Scientist: The target is GMP synthase [glutamine-hydrolyzing]: MTTAPLLYVCVRPQLGAAAAEYESFRTAMHLDESRLARHDLVREPLPDDVFERYAGFLVGGSPFNVTDPEATKTDAQRRLEAALARIAERTATGDGPAALFTCYGIGIATRTLGGTVSRAFPEDTGPVAVELTGQASADPLFGALANRFTALTAHKEGTESLPPGAVLLASNDGCPVQAYRVGDRLYATQFHPEPTTKAFTERMAVYRDDGYFDSADYDTIAGRVLSASVTEPTRLLRAFADRFAAA

The starting minibinder is: MSETETQNARDELKIQFRALKRLRRARKRSKKAAKKYKKLVKHLLRYEDKLYKKSGSLEIFYEGLKKYLK

Modelled complex:
């Protein structure tokens, strides 16, 4: 009954978008605020005892990119990327806390663990088809999902080479690495598993002029998002919470 | 290449070649599909090169290609 809570690790500088992302994770996972803590990694370093306090970590997305030129990265971006690398290293092995890296977070996990990230696999903002691999059928989280499902994406970079030892769980035609696992406890997705379609359109408005889509196309893309049936990513999140942080 | 890396490549190529077949058919009716088709061809050519550099063999790649050509 007294499992440690999960920690949402915020890597979005925009406070409104960060708060909305936290609420999206919490509601999708059916967790109250005592079961999903949050930490603003943009503004504060990780606490020294973070790996002792939490059952697992949920790393959100960000307008930052792993492949941003190093000269253009701020000290804050460099610091938070180093902290996320520590999370990836600690959760990739052993029987400690779990992690789910999403969107921007998958790039950090990939680079940290010996894979490569490139700009070759952007996906237009909106709903995409995602297909599970044959190996996904044996995975404790992905094995219960439909073999093909709709997910929400918006990214300028993607995993080009998987980390050594990673198991590919999902792929599609725009981004060959949509999800993978390393060890038993580190999961990564390119897609955003947490928002409702409505919440995703609100996020689109925040980043309307940030190059994820032509801002003149907002209404058309938002209509496509609102019309999509997005179900399996929510089931993935609940499976993660059930497996690693059951109350 | 490890057994897991080999299976990852087979799984990815299976999905990507099926997508290529669908895009090949769709490209005649859609400029968006034609653009995606060209992008996927470029990806698969880079993947071929990466597999050869990592394993010294293209057998896994050609397994996928043979199924696509059927």
């Amino acid at each position: 009954m007294t499992t440690a809570p999960l920690l949402y690790v915020c890597v979005r500088p925009q406070l409104g978008a960060a708060a909305a992302e936290y609420e999206s994770f919490r509601t999708a996972m059916h967790l109250d605020e005592s079961r999903l803590a949050r930490h603003d990694l943009v503004r504060e370093p990780l606490p020294d005892d973070v790996f002792e306090r939490y059952a697992g970590f949920l790393v959100g997305g960000s307008p930052f990119n792993v492949t941003d030129p190093e000269a253009t990265k701020t000290d804050a971006q460099r610091r938070l990327e180093a902290a996320l690398a520590r999370i990836a290293e600690r959760t990739a092995t052993g029987d400690g806390p779990a992690a789910l890296f999403t969107c921007y977070g998958i790039g950090i996990a990939t680079r940290t663990l010996g894979g490569t990230v490139s700009r070759a696999f952007p996906e237009d903002t909106g709903p995409v088809a995602v297909e599970l691999t044959g190996q996904a059928s044996a995975d404790p989280l992905f094995g219960a999902l439909a073999n093909r499902f709709t997910a929400l994406t918006a990214h300028k970079e993607g995993t080009e080479s998987l980390p050594p030892g990673a198991v590919l769980l999902a792929s599609n035609d725009g981004c060959p690495v949509q999800a993978y696992r390393v060890g038993d406890r580190l999961y990564a997705t390119q897609f955003h598993p947490e928002p409702t379609t409505k919440a995703f359109t609100e996020r689109m408005a925040v980043y309307r002029d940030d190059g994820y889509f032509d801002s003149a196309d907002y209404d058309t893309i938002a209509g496509r998002v609102l019309s999509a049936s997005v179900t399996e990513p929510t089931r993935l999140l609940r499976a993660f919470a059930d497996r690693f942080a059951a109350a | 290449m490890s057994e897991t890396e080999t299976q990852n490549a087979r799984d990815e190529l299976k999905i990507q070649f099926r997508a290529l077949k669908r895009l090949r058919r769709a490209r005649k009716r859609s400029k968006k599909a034609a653009k995606k088709y060209k992008k996927l061809v470029k990806h698969l050519l880079r993947y071929e090169d990466k597999l050869y550099k990592k394993s010294g063999s293209l057998e896994i790649f050609y397994e996928g290609l043979k199924k696509y050509l059927k």

Colleague: Every structure and binding effect here is inferred by computation rather than observed.

Scientist: Is changing the binder's Asn8 to Asp, Ile15 to Val and Arg46 to Gln likely to hurt?

Colleague: Yes, badly, the prediction says. No reliable pose emerges. Asn8 normally hydrogen-bonds to the target's Gln135 and the backbone of Ala166 and Leu168. Asp lacks its donor group, which may matter, although the changes aren't separated.

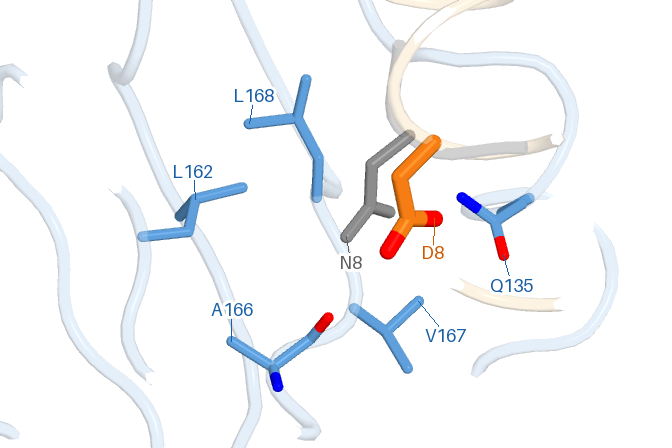
Asn8 to Asp, overlaid on the earlier pose, with the old side chain gray, the new orange, and target residues including Gln135, Ala166 and Leu168 blue. In every panel, a dashed line is a polar contact in that particular model; only those that persist from model to model count as bonds in the text.

Scientist: Which way does affinity move with Gln16 to Asn, Lys32 to Glu and Lys50 to Phe?

Colleague: Downward, as modelled, with uncertain placement. Shorter Asn may miss Gln16's hydrogen bonds to target Ser171 and the Asn172 backbone, and Phe cannot keep Lys50's salt bridge to target Glu160.

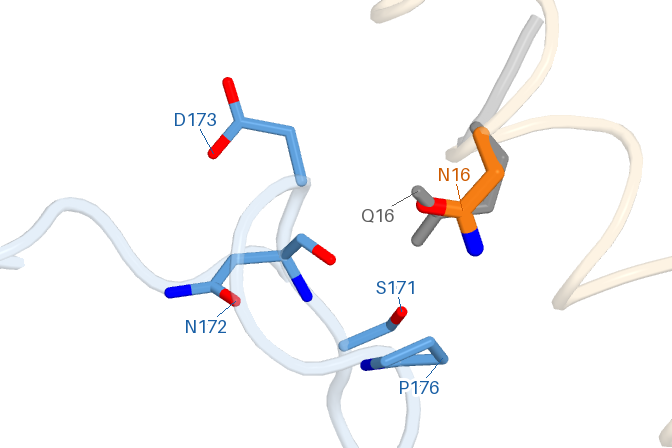
Gln16 to Asn, beside target Ser171 and Asn172.

Scientist: Rank Glu5 to Trp, Ile15 to Gln and Arg46 to His against the incumbent.

Colleague: The incumbent, still the starting design, is predicted to be far stronger. The mutant has no dependable pose. Polar Gln may poorly replace Ile15's packing against target Glu131, Thr133 and Ser171.

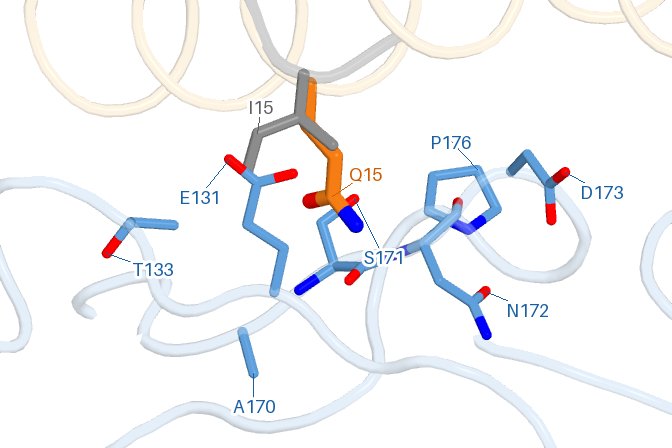
Ile15 to Gln, overlaid on the earlier pose, near target Glu131, Thr133 and Ser171.

Scientist: Say we make Ile15 to Leu, Gln16 to Met and Arg46 to Glu. Gain, loss or neither?

Colleague: A large predicted loss, with no clear docking. Arg46 pairs with target Glu160, so reversing its charge plausibly turns attraction into repulsion.

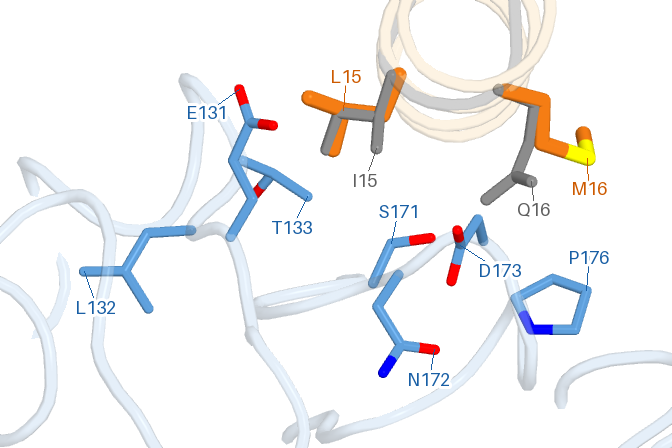
Ile15 to Leu and Gln16 to Met, overlaid on the earlier pose, near target Glu131, Ser171 and Asn172.

Scientist: Would Ile15 to Leu, Arg18 to Ser and Arg46 to Glu hurt?

Colleague: Yes, severely, in the model. The pose is unresolved, but the arginines that form salt bridges with target Glu131 and Glu160 are gone.

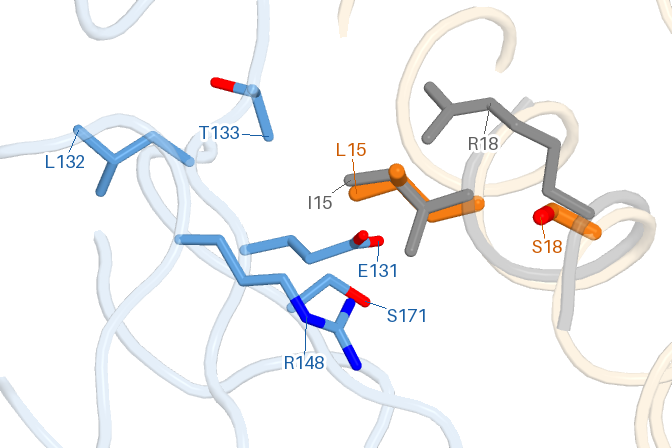
Ile15 to Leu and Arg18 to Ser, near target Glu131, Thr133 and Arg148.

Scientist: Where does Gln16 to Leu alone take affinity?

Colleague: Sharply downward in the prediction, leaving no trustworthy pose. Leu's side chain cannot hydrogen-bond, suggesting that the amide's bonds to target Ser171 and Asn172 matter.

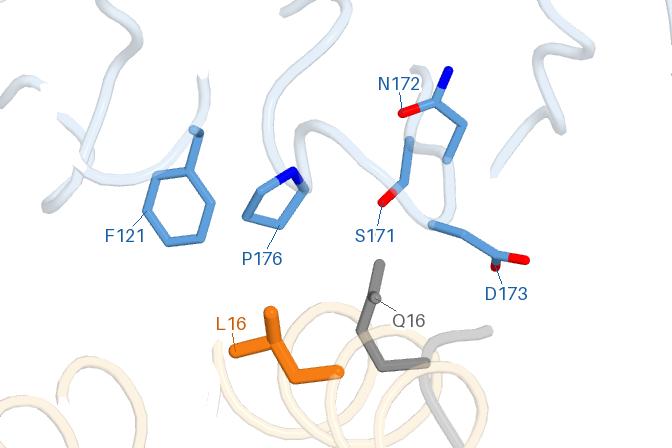
Gln16 to Leu, near target Ser171, Asn172 and Pro176.

Scientist: How does Glu12 to Met, Ile15 to Gly and Gln16 to Leu rank?

Colleague: Below the incumbent in computed binding. Met12 packs against target Leu162, Pro176 and Val177, and Leu16 against target Phe121 and Pro176. But Gly15 makes little contact, the binder shifts, and its Asp11 loses hydrogen bonds to target Gln135. The new hydrophobic packing may compensate only partly.

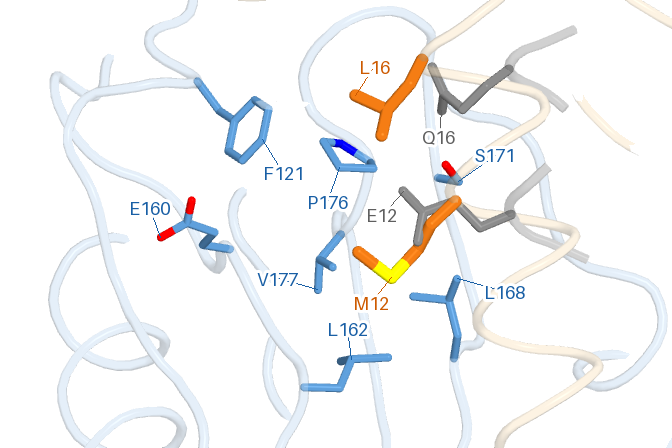
Glu12 to Met and Gln16 to Leu, near target Phe121, Leu162 and Pro176.

Scientist: Gain, loss or neither for Ile15 to Met, Gln16 to Leu and Arg18 to Lys?

Colleague: A heavy predicted loss, without a settled pose. Losing Gln16 could be explanation enough.

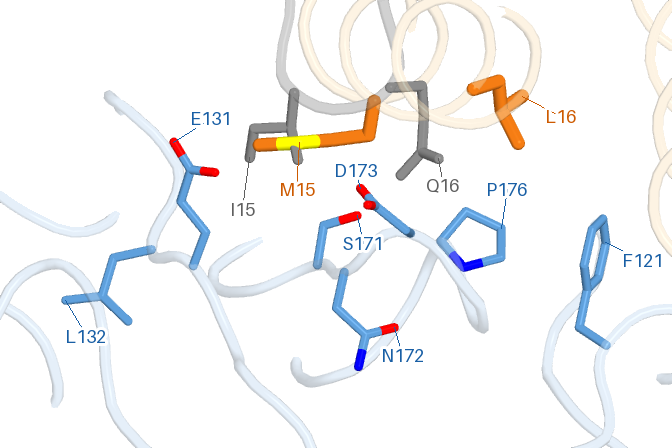
Ile15 to Met and Gln16 to Leu, near target Glu131, Ser171 and Asn172.

Scientist: Is Ile15 to Ser likely to hurt?

Colleague: Yes, expected binding falls greatly, and placement is unreliable. Small, polar Ser probably cannot fill Ile's space against target Glu131, Thr133 and Ser171.

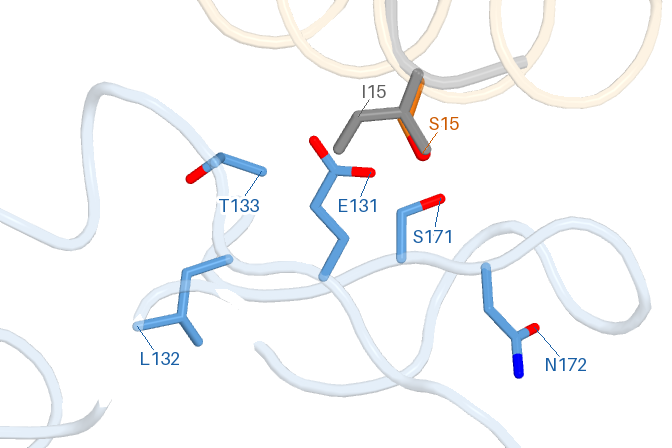
Ile15 to Ser, overlaid on the earlier pose, near target Glu131, Thr133 and Ser171.

Scientist: Which direction with Glu12 to Met, Ala19 to Arg and His43 to Phe?

Colleague: Predicted affinity rises, making this the incumbent. Met12 adds packing against target Leu168, Arg19 gains a salt bridge to target Asp173, and Phe43 keeps histidine's contacts with target Phe121 and Pro176. Together they apparently outweigh Arg46 losing its salt bridge, though none earns individual credit.

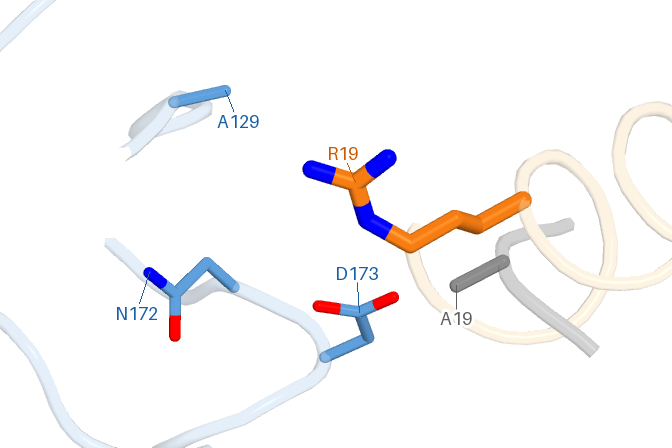
Ala19 to Arg, near target Asn172 and Asp173.

Scientist: Rank Met12 to Ile against that incumbent.

Colleague: The mutant is predicted stronger and carries forward. Ile touches the same target residues, Leu168 and Pro176, but the pose shifts. Arg19 gains a hydrogen bond to target Asp173's backbone, while Asp11 loses its bonds to target Gln135. The stiffer, branched side chain may seat the helix better.

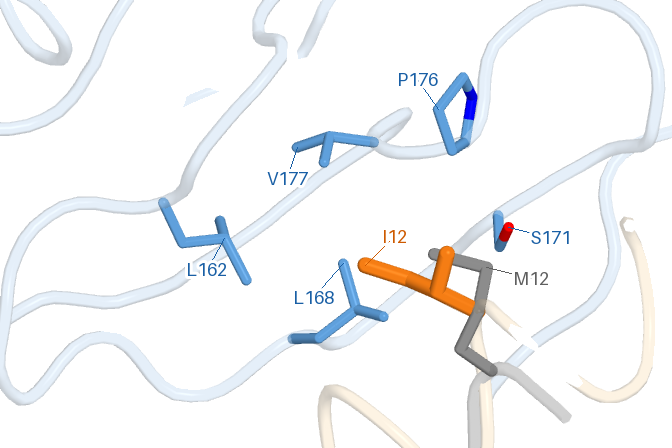
Met12 to Ile, near target Leu168 and Pro176.

Scientist: Suppose Asn8 to Gln, Ile12 to Asp and Arg22 to Leu. Gain, loss or neither?

Colleague: A large computed loss, with no credible pose. Possible causes include charge against target Leu168 and Pro176, a longer amide disturbing Asn8's hydrogen bonds, and losing Arg22's salt bridge to target Asp173.

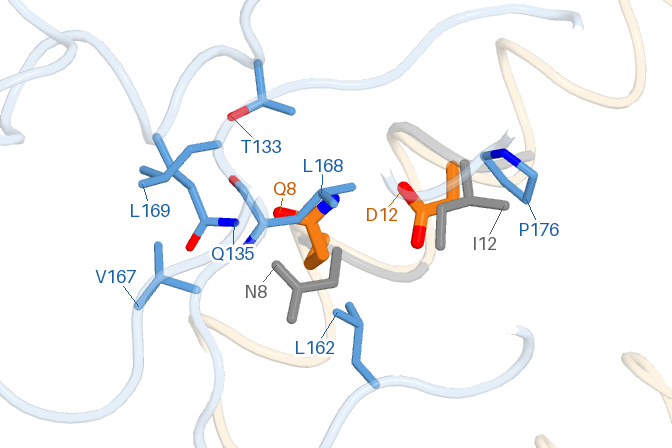
Asn8 to Gln and Ile12 to Asp, overlaid on the earlier pose, near target Gln135, Leu168 and Pro176.

Scientist: Would Gln7 to Glu, Ile15 to Met and Ala26 to Glu hurt?

Colleague: No, predicted binding stays about level, so the incumbent remains. Glu7 still touches target Gln135, Met15 trades target Ser171 for Glu131, and position 26 makes no lasting contact.

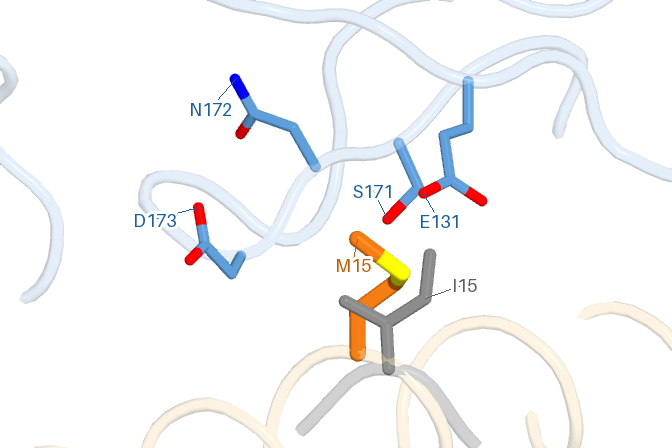
Ile15 to Met, near target Glu131, Asn172 and Asp173.

Scientist: Which way does Arg19 to Met move affinity?

Colleague: Downward, by prediction. Met still rests against target Asp173 but loses the backbone hydrogen bond and the complementary charge, which probably explains the drop.

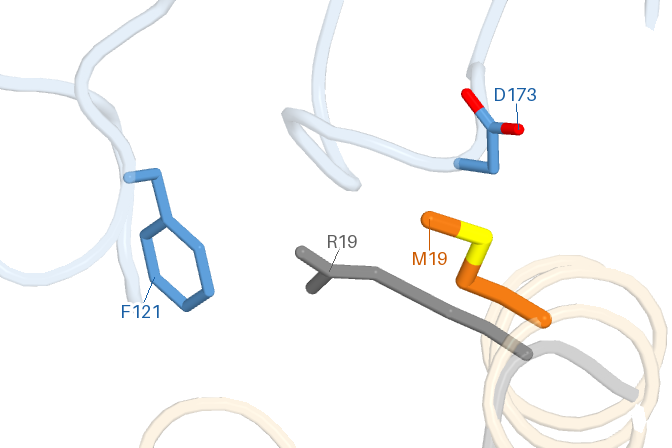
Arg19 to Met, near target Phe121 and Asp173.

Scientist: Rank Glu5 to Ile, Phe43 to Leu and Arg46 to Asp.

Colleague: The incumbent is modelled as much stronger. Leu43 keeps target Phe121 but loses Glu160, and Asp46 forfeits the salt bridge to that same glutamate. Ile5 makes no stable contact, so the damage likely lies with those two second-helix changes.

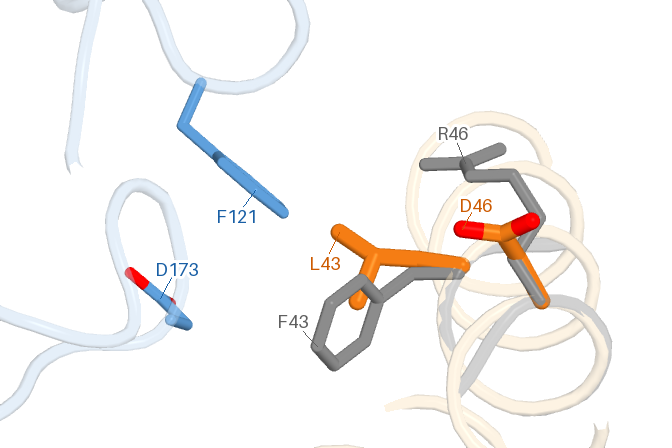
Phe43 to Leu and Arg46 to Asp, with the old binder overlaid on the new pose, near target Phe121 and Asp173.

Scientist: Say Gln7 to Glu, Ile15 to Met and Asp49 to Lys. Gain, loss or neither?

Colleague: A predicted gain, and all three carry forward. Glu7 touches target Gln135, and Met15 meets target Glu131, Asn172 and Asp173, just as in the level mutant that changed position 26 instead of 49. Lys49 has no persistent contact, so contacts don't explain the difference. Longer-range attraction to this acidic site is one possibility.

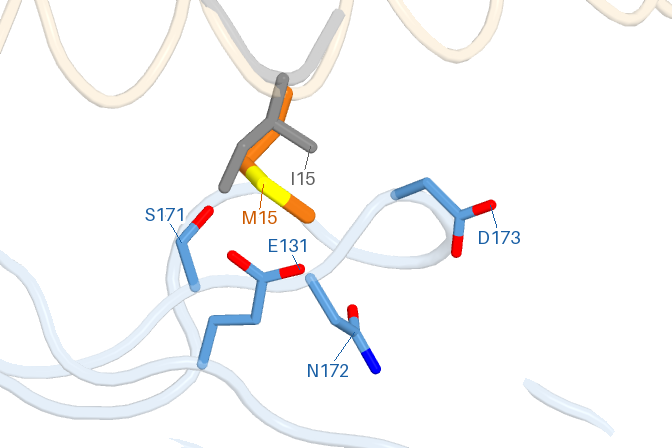
Ile15 to Met, beside target Glu131, Ser171, Asn172 and Asp173.

Scientist: Is Arg19 to Tyr likely to hurt?

Colleague: No, it is predicted to help, and becomes the incumbent. Tyr still packs against target Asp173, Met15 exchanges target Asn172 for Ser171, and Phe43 regains target Pro176. Charge at 19 thus seems dispensable, and a broad ring may fit where flexible Met does poorly.

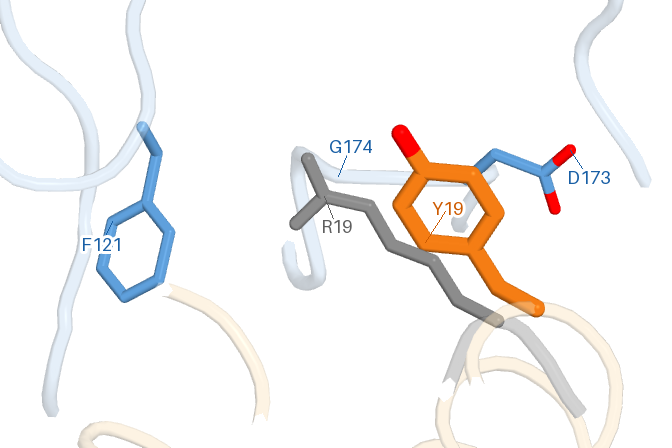
Arg19 to Tyr, near target Phe121, Asp173 and Gly174.

Scientist: Where does affinity go with Lys53 to Arg?

Colleague: Essentially nowhere, as computed, so the incumbent stays. Neither side chain consistently reaches the target, although Lys50 loses its salt bridge to target Glu160.

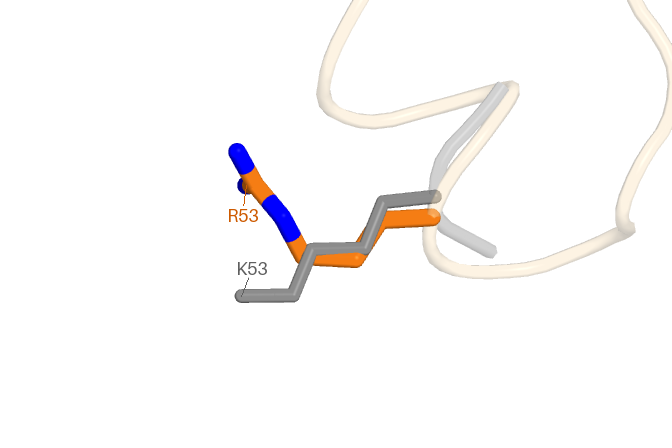
Lys53 to Arg, with no target residue close enough to draw.

Scientist: Which design is best overall?

Colleague: The one carrying Glu7, Ile12, Met15, Tyr19, Phe43 and Lys49. It has a confidently modelled interface and is predicted to bind far better than the start: MSETETENARDILKMQFRYLKRLRRARKRSKKAAKKYKKLVKFLLRYEKKLYKKSGSLEIFYEGLKKYLK

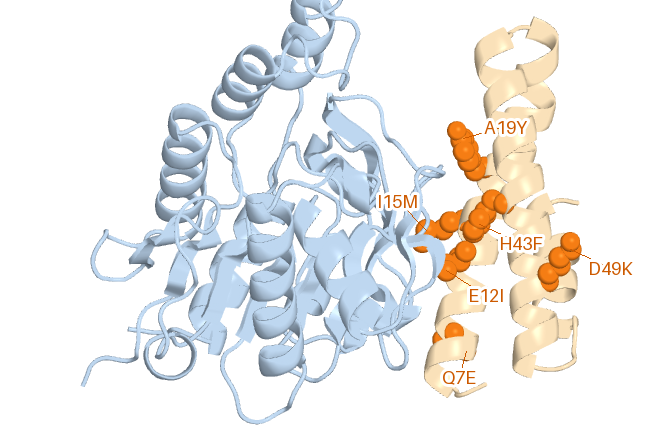
The final complex, with the target pale blue, the binder pale orange and side chains differing from the start as orange spheres.

Scientist: What does this target want from a binder?

Colleague: The predictions favor a first helix that combines hydrogen-bonding amides with hydrophobic packing. Asn8 bonds to the target's Gln135 and the backbone of Ala166 and Leu168, and Gln16 to the target's Asn172 backbone. Between them, branched Ile12 suits target Leu168, while position 15 takes a sizeable nonpolar residue, Ile or Met, near target Glu131 and Ser171. Against target Asp173, position 19 prefers Tyr to Arg, and Arg to Met.

On the second helix, aromatic Phe43 covers target Phe121 and Pro176. Positive binder residues meet the target's acids: Arg18 with Glu131, Arg22 with Asp173, and Arg46 and Lys50 with Glu160.

Single changes argue against Ser at 15, Leu at 16 and Met at 19. The predictions also disfavor acids at 8, 12 and 46, though that evidence comes only from combined changes.